The target was a pentapeptide repeat-containing protein from Anaerotruncus colihominis.

Target sequence: MNILDILDKHAAWLRGEPEGVKADLTGANLTGADLTGANLSGANLSKANLSGANLSGANLSGANLSKANLSGANLTGAHLSKADLSKADLSEANLSWA

Starting minibinder: SEEEEEENAGLTPEQKAARKEVLRLLKEAVIFVIQDPEDHEEHEKLMRALIAIAEKHGLEAVKERAIRRVEAAIRFVAAQ

In silico complex, binder last:
Amino acid sequence: MNILDILDKHAAWLRGEPEGVKADLTGANLTGADLTGANLSGANLSKANLSGANLSGANLSGANLSKANLSGANLTGAHLSKADLSKADLSEANLSWA
Amino acid sequence: SEEEEEENAGLTPEQKAARKEVLRLLKEAVIFVIQDPEDHEEHEKLMRALIAIAEKHGLEAVKERAIRRVEAAIRFVAAQ
């Protein structure tokens, strides 16, 4: 899986460009991934393993995170408005700058 | 974790089961606060439910952790 290529195509999709492809990371293994500041708005991350991932400052607005494993993830400064977190695991996720 | 070890030390089987229930409900409460950030009445009800179980069984350490986690979730959504 080439996450940088997926994010590039997702950015194009968010801009409405013809080469854009909405990120589909369903069930992806993203354990410990560095996703600092990533724009994943509206992305499909259902059932993804994001345990220990760095998502600080990431835009996850409207993302599908249902059944995702976010245990121990760094979510400081992340945007989660309208995200679907049904049955997600947020155990020990970092939600604050302090 | 060190916090979990300290919370679990010296507990009766009844207290260990109650602590597990508090932690299970806490996981659900954090998700609810993030997904429904404007339902302040329900946030309060969830916090009080966690506190009530912990107090009924004398589980002061897990009570304090539950309060901290729910309050952190509330501050997190307020900053969105």

All structures and binding effects here were computed, and only experiments could confirm them.

## Mutant 1

The binder received asparagine in place of Lys27, arginine in place of Lys45 and lysine in place of Arg69. The result was a large predicted gain, and this mutant became the parent. On helix 2, Lys27 had only grazed the target, whereas Asn27 hydrogen-bonded to the backbone of target Ala88 and Leu90. On helix 4, Lys69 kept arginine's bond to the target backbone at Ala93 but lost that at Leu90. Position 45 stayed off the interface, and binder Phe76 gained contact with target Ala78. Asparagine's short amide plausibly suited the exposed backbone, though no mutation was tested alone.

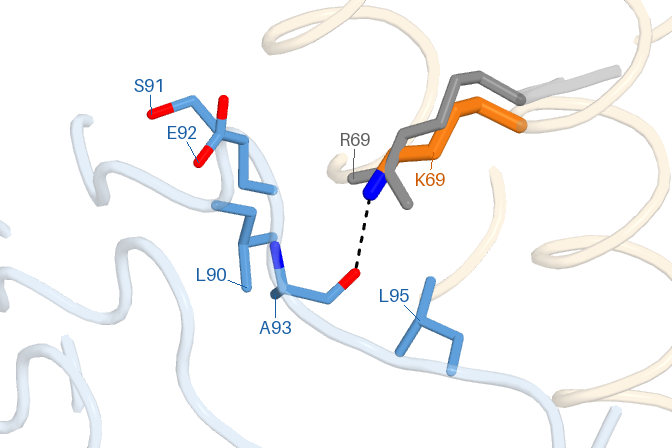
Lysine (orange) in place of binder Arg69 (gray), with target residues including Leu90, Glu92 and Ala93 in blue. Only one of the repeated predictions is pictured each time, with dashes for its possible hydrogen bonds; the text goes by what most predictions agree on, which may be fewer bonds.

## Mutant 2

Methionine in place of Gln35 made a better predicted binder and was carried into the new parent. The helix 2 glutamine had rested against target Leu85 and hydrogen-bonded to its backbone. Methionine kept only the packing, suggesting that a nonpolar neighbor for this leucine was worth more than the bond.

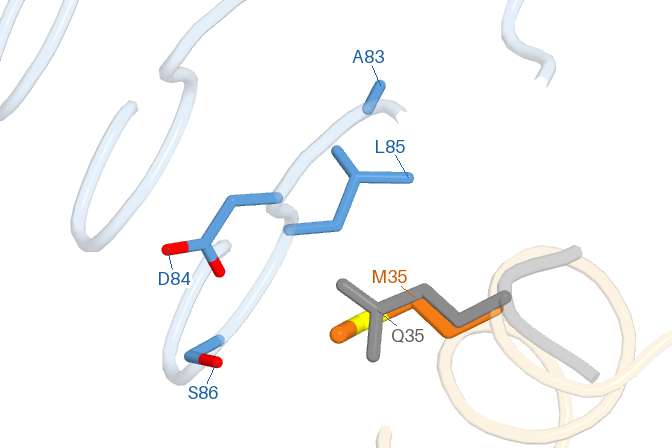
Methionine in place of binder Gln35, beside target Ala83 through Ser86.

## Mutant 3

With proline in place of Ala73, the design came out far behind in the prediction, and the parent was kept. Alanine had only brushed target Leu95, while proline packed against it. Proline lacks the backbone amide hydrogen that a helix uses, so strain in helix 4 may have outweighed the contact.

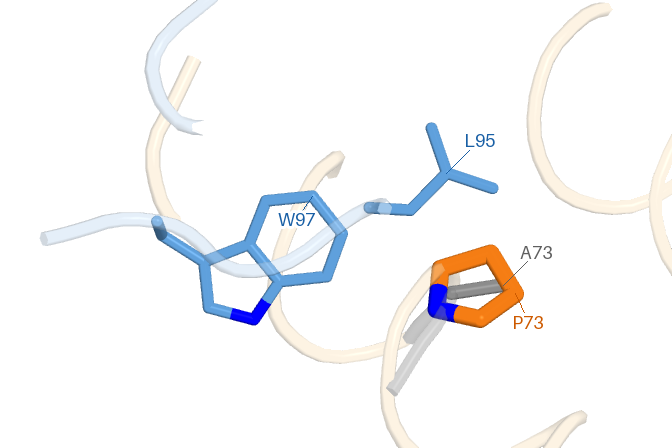
Proline in place of binder Ala73, near target Leu95 and Trp97.

## Mutant 4

This mutant combined aspartate in place of Glu7, isoleucine in place of Val30 and tyrosine in place of Lys69. It was far less likely to bind, by the model, and was dropped. In the parent, Glu7 had no lasting target contact, Val30 skimmed target Leu90 and Leu95, and Lys69 bonded to the target backbone. The mutant could not be placed reliably on the target, leaving the cause unresolved.

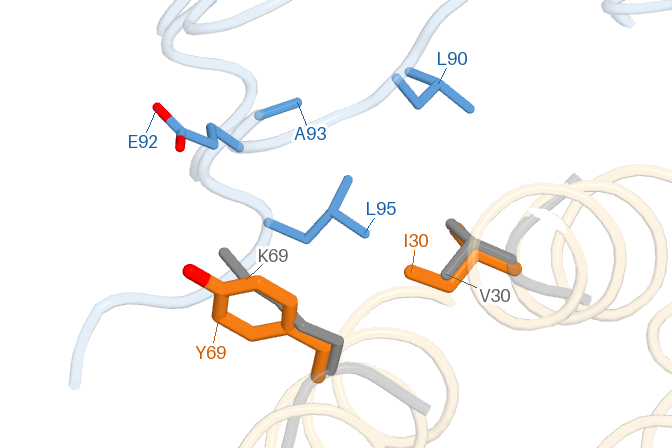
Tyrosine in place of binder Lys69 and isoleucine in place of Val30, overlaid on the parent's pose near target Leu90, Ala93 and Leu95.

## Mutant 5

Lysine in place of Ala72 was predicted to be harmful and was not kept. The helix 4 alanine had made no persistent target contact. Lysine reached target Leu95, and binder Arg75 settled against target Trp97. These added contacts did not explain the loss, although a charge may have been unwelcome beside nonpolar side chains.

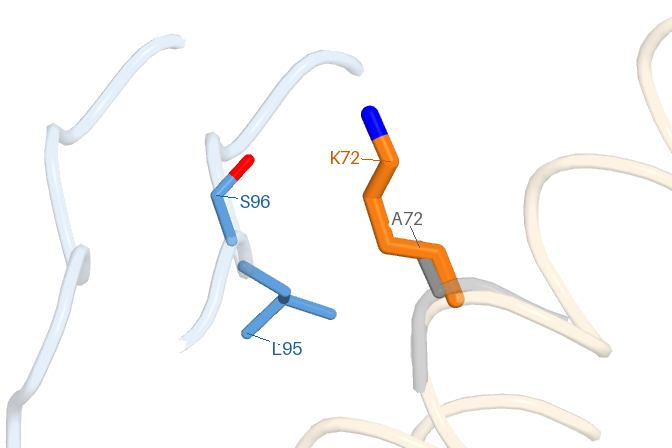
Lysine in place of binder Ala72, beside target Leu95 and Ser96.

## Mutant 6

Tyrosine in place of Phe76 gave a predicted loss, so phenylalanine stayed. From helix 4, its ring had lain against target Ala78, Leu80 and Leu95. Tyrosine kept the leucine contacts and hydrogen-bonded to the backbone of target Leu75 and Ala78, but no longer packed against the alanine. The new bonds may not have repaid the cost of taking a hydroxyl out of water.

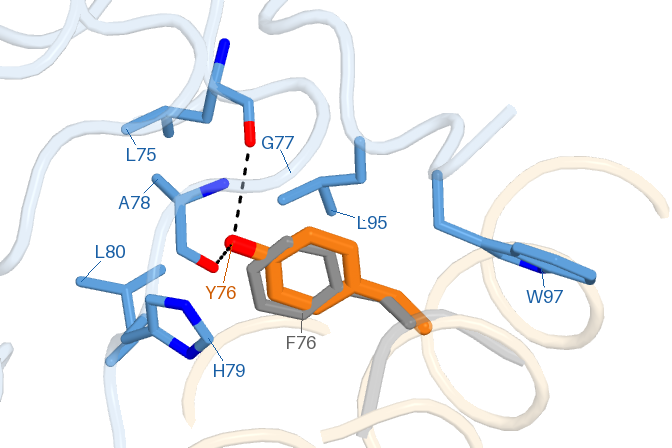
Tyrosine in place of binder Phe76, with target Leu75, Ala78, Leu80 and Leu95.

## Mutant 7

Phenylalanine in place of Lys69 produced a much poorer predicted binder, which was set aside. The hydrogen bond to the backbone of target Ala93 gave way to packing against target Leu95, and binder Phe76 lost touch with target Ala78. The position seemed to need a flexible hydrogen-bond donor, a role phenylalanine could not fill.

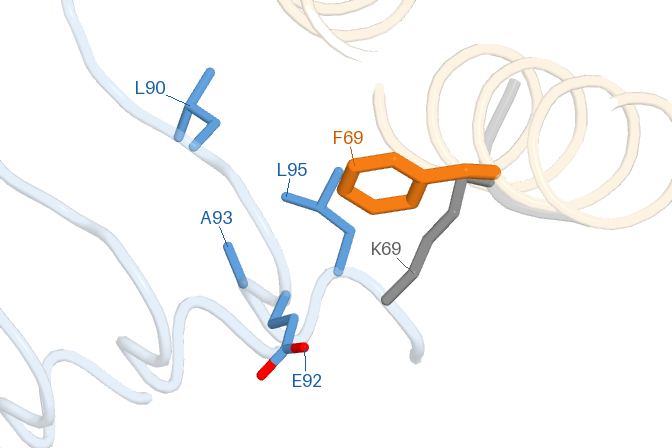
Phenylalanine in place of binder Lys69, near target Leu90, Ala93 and Leu95.

## Mutant 8

Glutamine in place of Ile31, histidine in place of Lys69 and arginine in place of Ala73 together brought a large predicted loss and were discarded. The parent's Ile31 had nestled against target Leu85 and Ala88, Lys69 had bonded to target Ala93, and Ala73 had lain at the edge of target Leu95. No dependable binding geometry emerged. Lost packing, a lost bond or crowding could each have contributed.

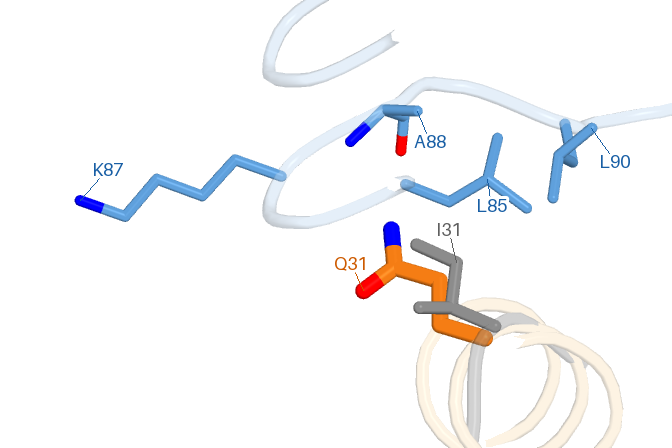
Glutamine in place of binder Ile31, superimposed on the parent's pose beside target Leu85, Ala88 and Leu90.

## Mutant 9

Aspartate in place of Ser1 came out behind in the prediction, leaving the parent unchanged. Serine, at the binder's N-terminus, had hydrogen-bonded to target Glu92. Aspartate instead set a negative charge near that glutamate, probably exchanging attraction for repulsion.

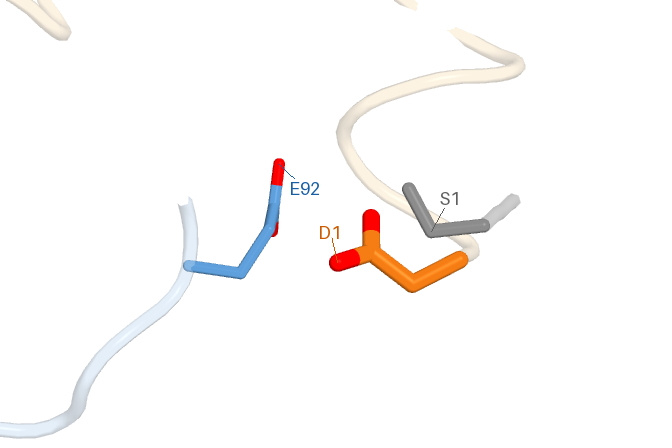
Aspartate in place of binder Ser1, next to target Glu92.

## Mutant 10

Helix 2 took leucine in place of Ile31, threonine in place of Ile34 and glutamine in place of Met35. The combination was predicted to be very harmful and went no further. The parent's residues had all pressed against target Leu85, with Ile34 also reaching target Leu80 and Leu95. The mutant's placement was uncertain. Reshaping this nonpolar patch while making it more polar may have spoiled the fit.

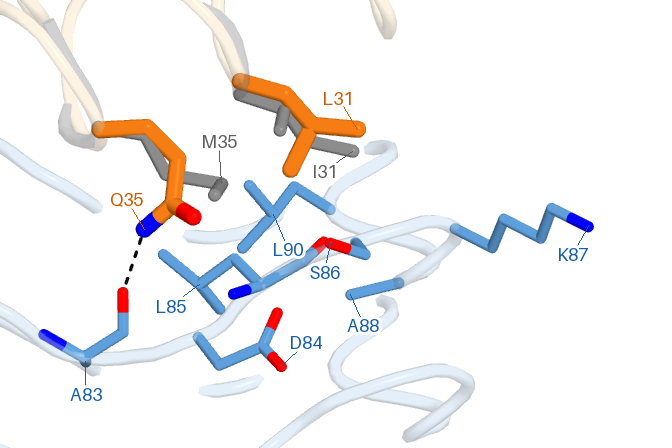
Glutamine in place of binder Met35 and leucine in place of Ile31, near target Leu85, Ala88 and Leu90.

## Mutant 11

The mutations were tyrosine in place of Ser1, asparagine in place of Glu4 and tyrosine in place of Ala72. A large predicted loss followed, and none was retained. Tyr1 lost serine's hydrogen bond and only grazed target Asp89, Ser91 and Glu92. Asn4 removed a negative charge near target Glu92, and the previously uninvolved position 72 now met target Trp97. Those apparent benefits did not rescue the design, and individual effects could not be separated.

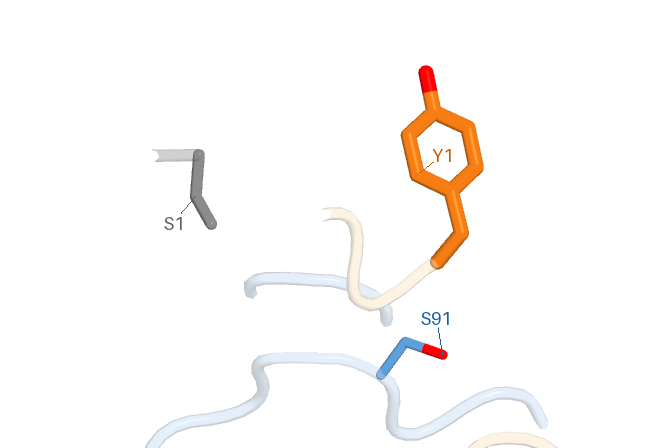
Tyrosine in place of binder Ser1 near target Ser91, with the parent laid onto the mutant's pose.

## Mutant 12

With leucine in place of Ile31, phenylalanine in place of Ala72 and leucine in place of Phe76, the design was a far poorer predicted binder, and the parent stood. Ile31 and Phe76 had covered target leucines and alanines, while Ala72 had been free of the target. The model found no trustworthy pose. Every replacement was nonpolar, suggesting that shape and size mattered as well as hydrophobicity.

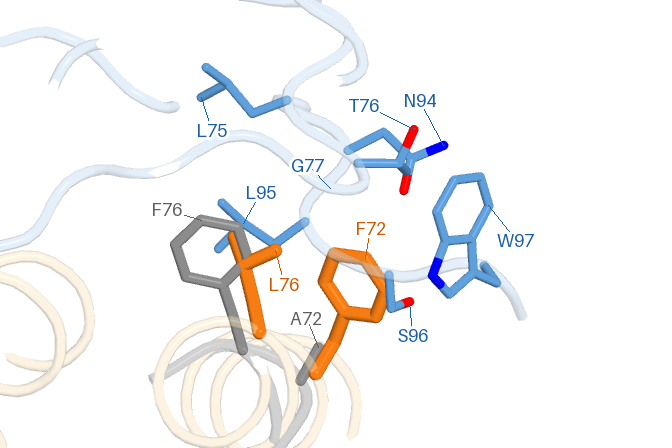
Leucine in place of binder Phe76 and phenylalanine in place of Ala72, overlaid on the parent's pose near target Leu75, Leu95 and Trp97.

## Mutant 13

Arginine in place of Ser1, isoleucine in place of Lys69 and tryptophan in place of Phe76 made the design much less likely to bind, by the model. All were dropped. They replaced the side chains bonded to target Glu92 and Ala93 and enlarged the ring beside target Leu80 and Leu95. Without a reliable complex, the loss could not be traced to particular contacts.

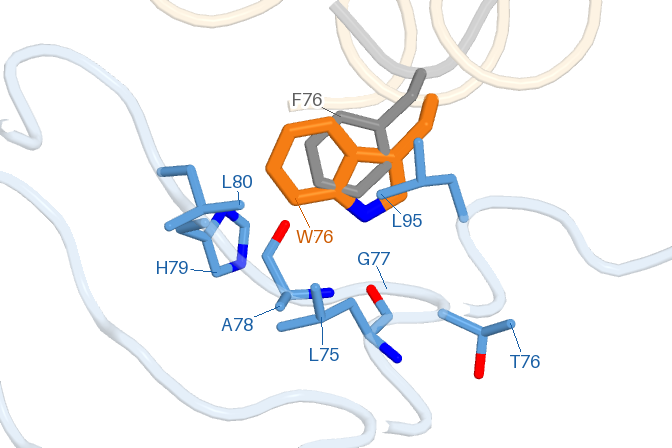
Tryptophan in place of binder Phe76, superimposed on the parent's pose beside target Ala78, Leu80 and Leu95.

## Mutant 14

Histidine in place of Asn27 was predicted to be strongly harmful, so asparagine remained. Histidine preserved the bonds to the backbone of target Ala88 and Leu90 and added packing against that leucine. However, binder Ile31 traded target Ala88 for Leu90, and binder Ser1 lost its bond to target Glu92. The bulkier ring may have disturbed how the rest of the binder sat.

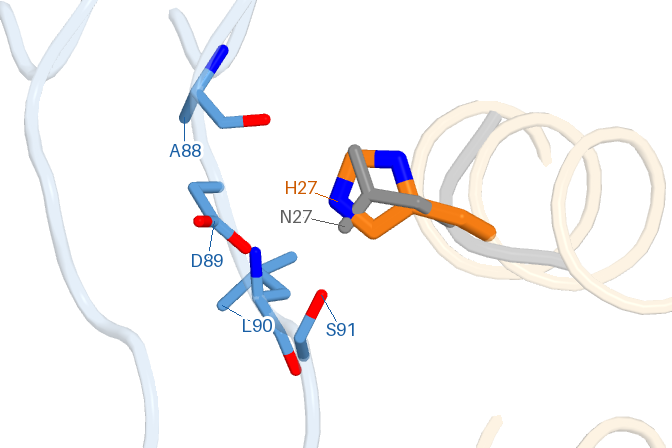
Histidine in place of binder Asn27, beside target Ala88 through Ser91.

## Mutant 15

This mutant carried glutamine in place of Met35, lysine in place of Arg48 and tyrosine in place of His57. It came out behind in the prediction and was not adopted. Gln35 still lay against target Leu85 and regained its backbone bond, while positions 48 and 57, on helix 3, stayed off the interface. The result agreed with the preference for methionine in mutant 2.

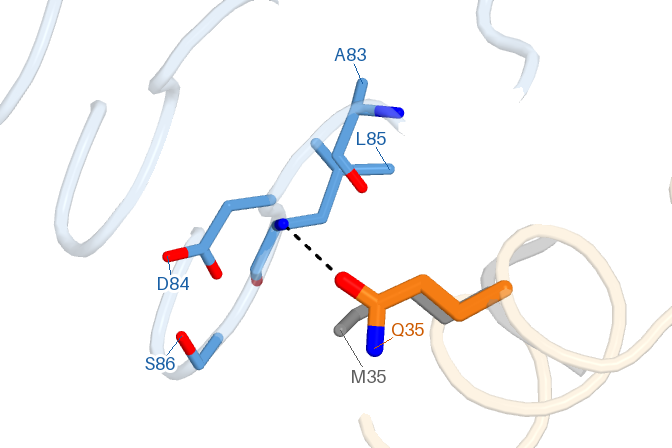
Glutamine in place of binder Met35, with target Ala83 through Ser86.

## Mutant 16

Alanine in place of Glu5, glutamine in place of Met35 and leucine in place of Ile51 gave a predicted loss, and the parent was retained. Positions 5 and 51 had no stable target contact before or after. Gln35 kept the packing and added bonds to the backbone of target Leu85 and Ser86, while binder Lys69 bonded to that of target Leu90. Extra hydrogen bonds again apparently failed to make up for methionine, though the other mutations may have contributed.

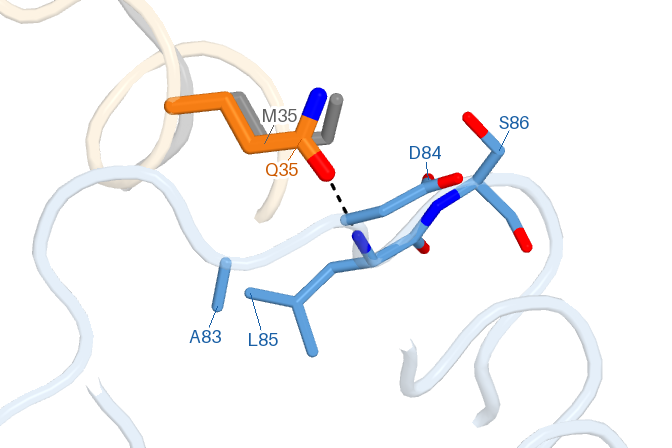
Glutamine in place of binder Met35, near target Asp84, Leu85 and Ser86.

## Final design and lessons

Mutant 2 was the best overall, a far better predicted binder than the start, with a confidently modelled interface. Its changed residues were Asn27, Met35, Arg45 and Lys69.

Final sequence: SEEEEEENAGLTPEQKAARKEVLRLLNEAVIFVIMDPEDHEEHERLMRALIAIAEKHGLEAVKERAIRKVEAAIRFVAAQ

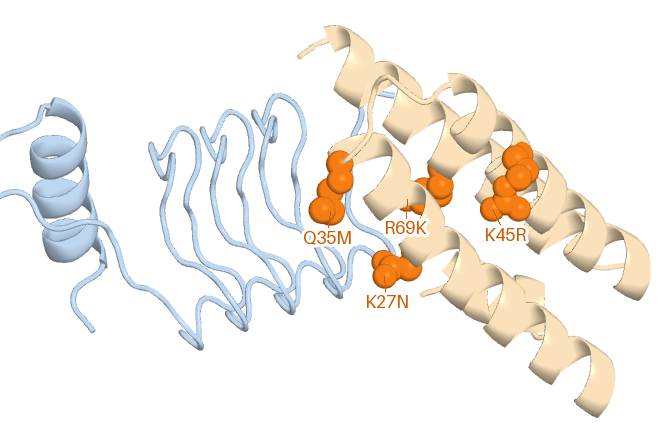
The final complex, with the target pale blue, the binder pale orange and side chains differing from the start as orange spheres.

The predictions favored a closely fitted nonpolar face over the target's loop residues Ala78, Leu80, Leu85, Ala88 and Leu95. The binder supplied it through aliphatic Ile31 and Ile34, flexible Met35 and the plain aromatic ring of Phe76.

Around that face, they favored a compact amide at binder position 27 and a flexible donor such as lysine at 69, both bonding to target backbone. Binder Gln80, never varied, bonded to the backbone of target Ala78 and Leu80. Target Glu92 was met by a hydrogen bond from binder Ser1 and a salt bridge from binder Arg65, also never varied.

Single mutations argued against aspartate at binder position 1, histidine at 27, glutamine at 35, phenylalanine at 69, lysine at 72, proline at 73 and tyrosine at 76. Most of these offered a new contact, yet the predictions favored keeping nonpolar side chains on the target's leucines and well-sized polar ones on its backbone.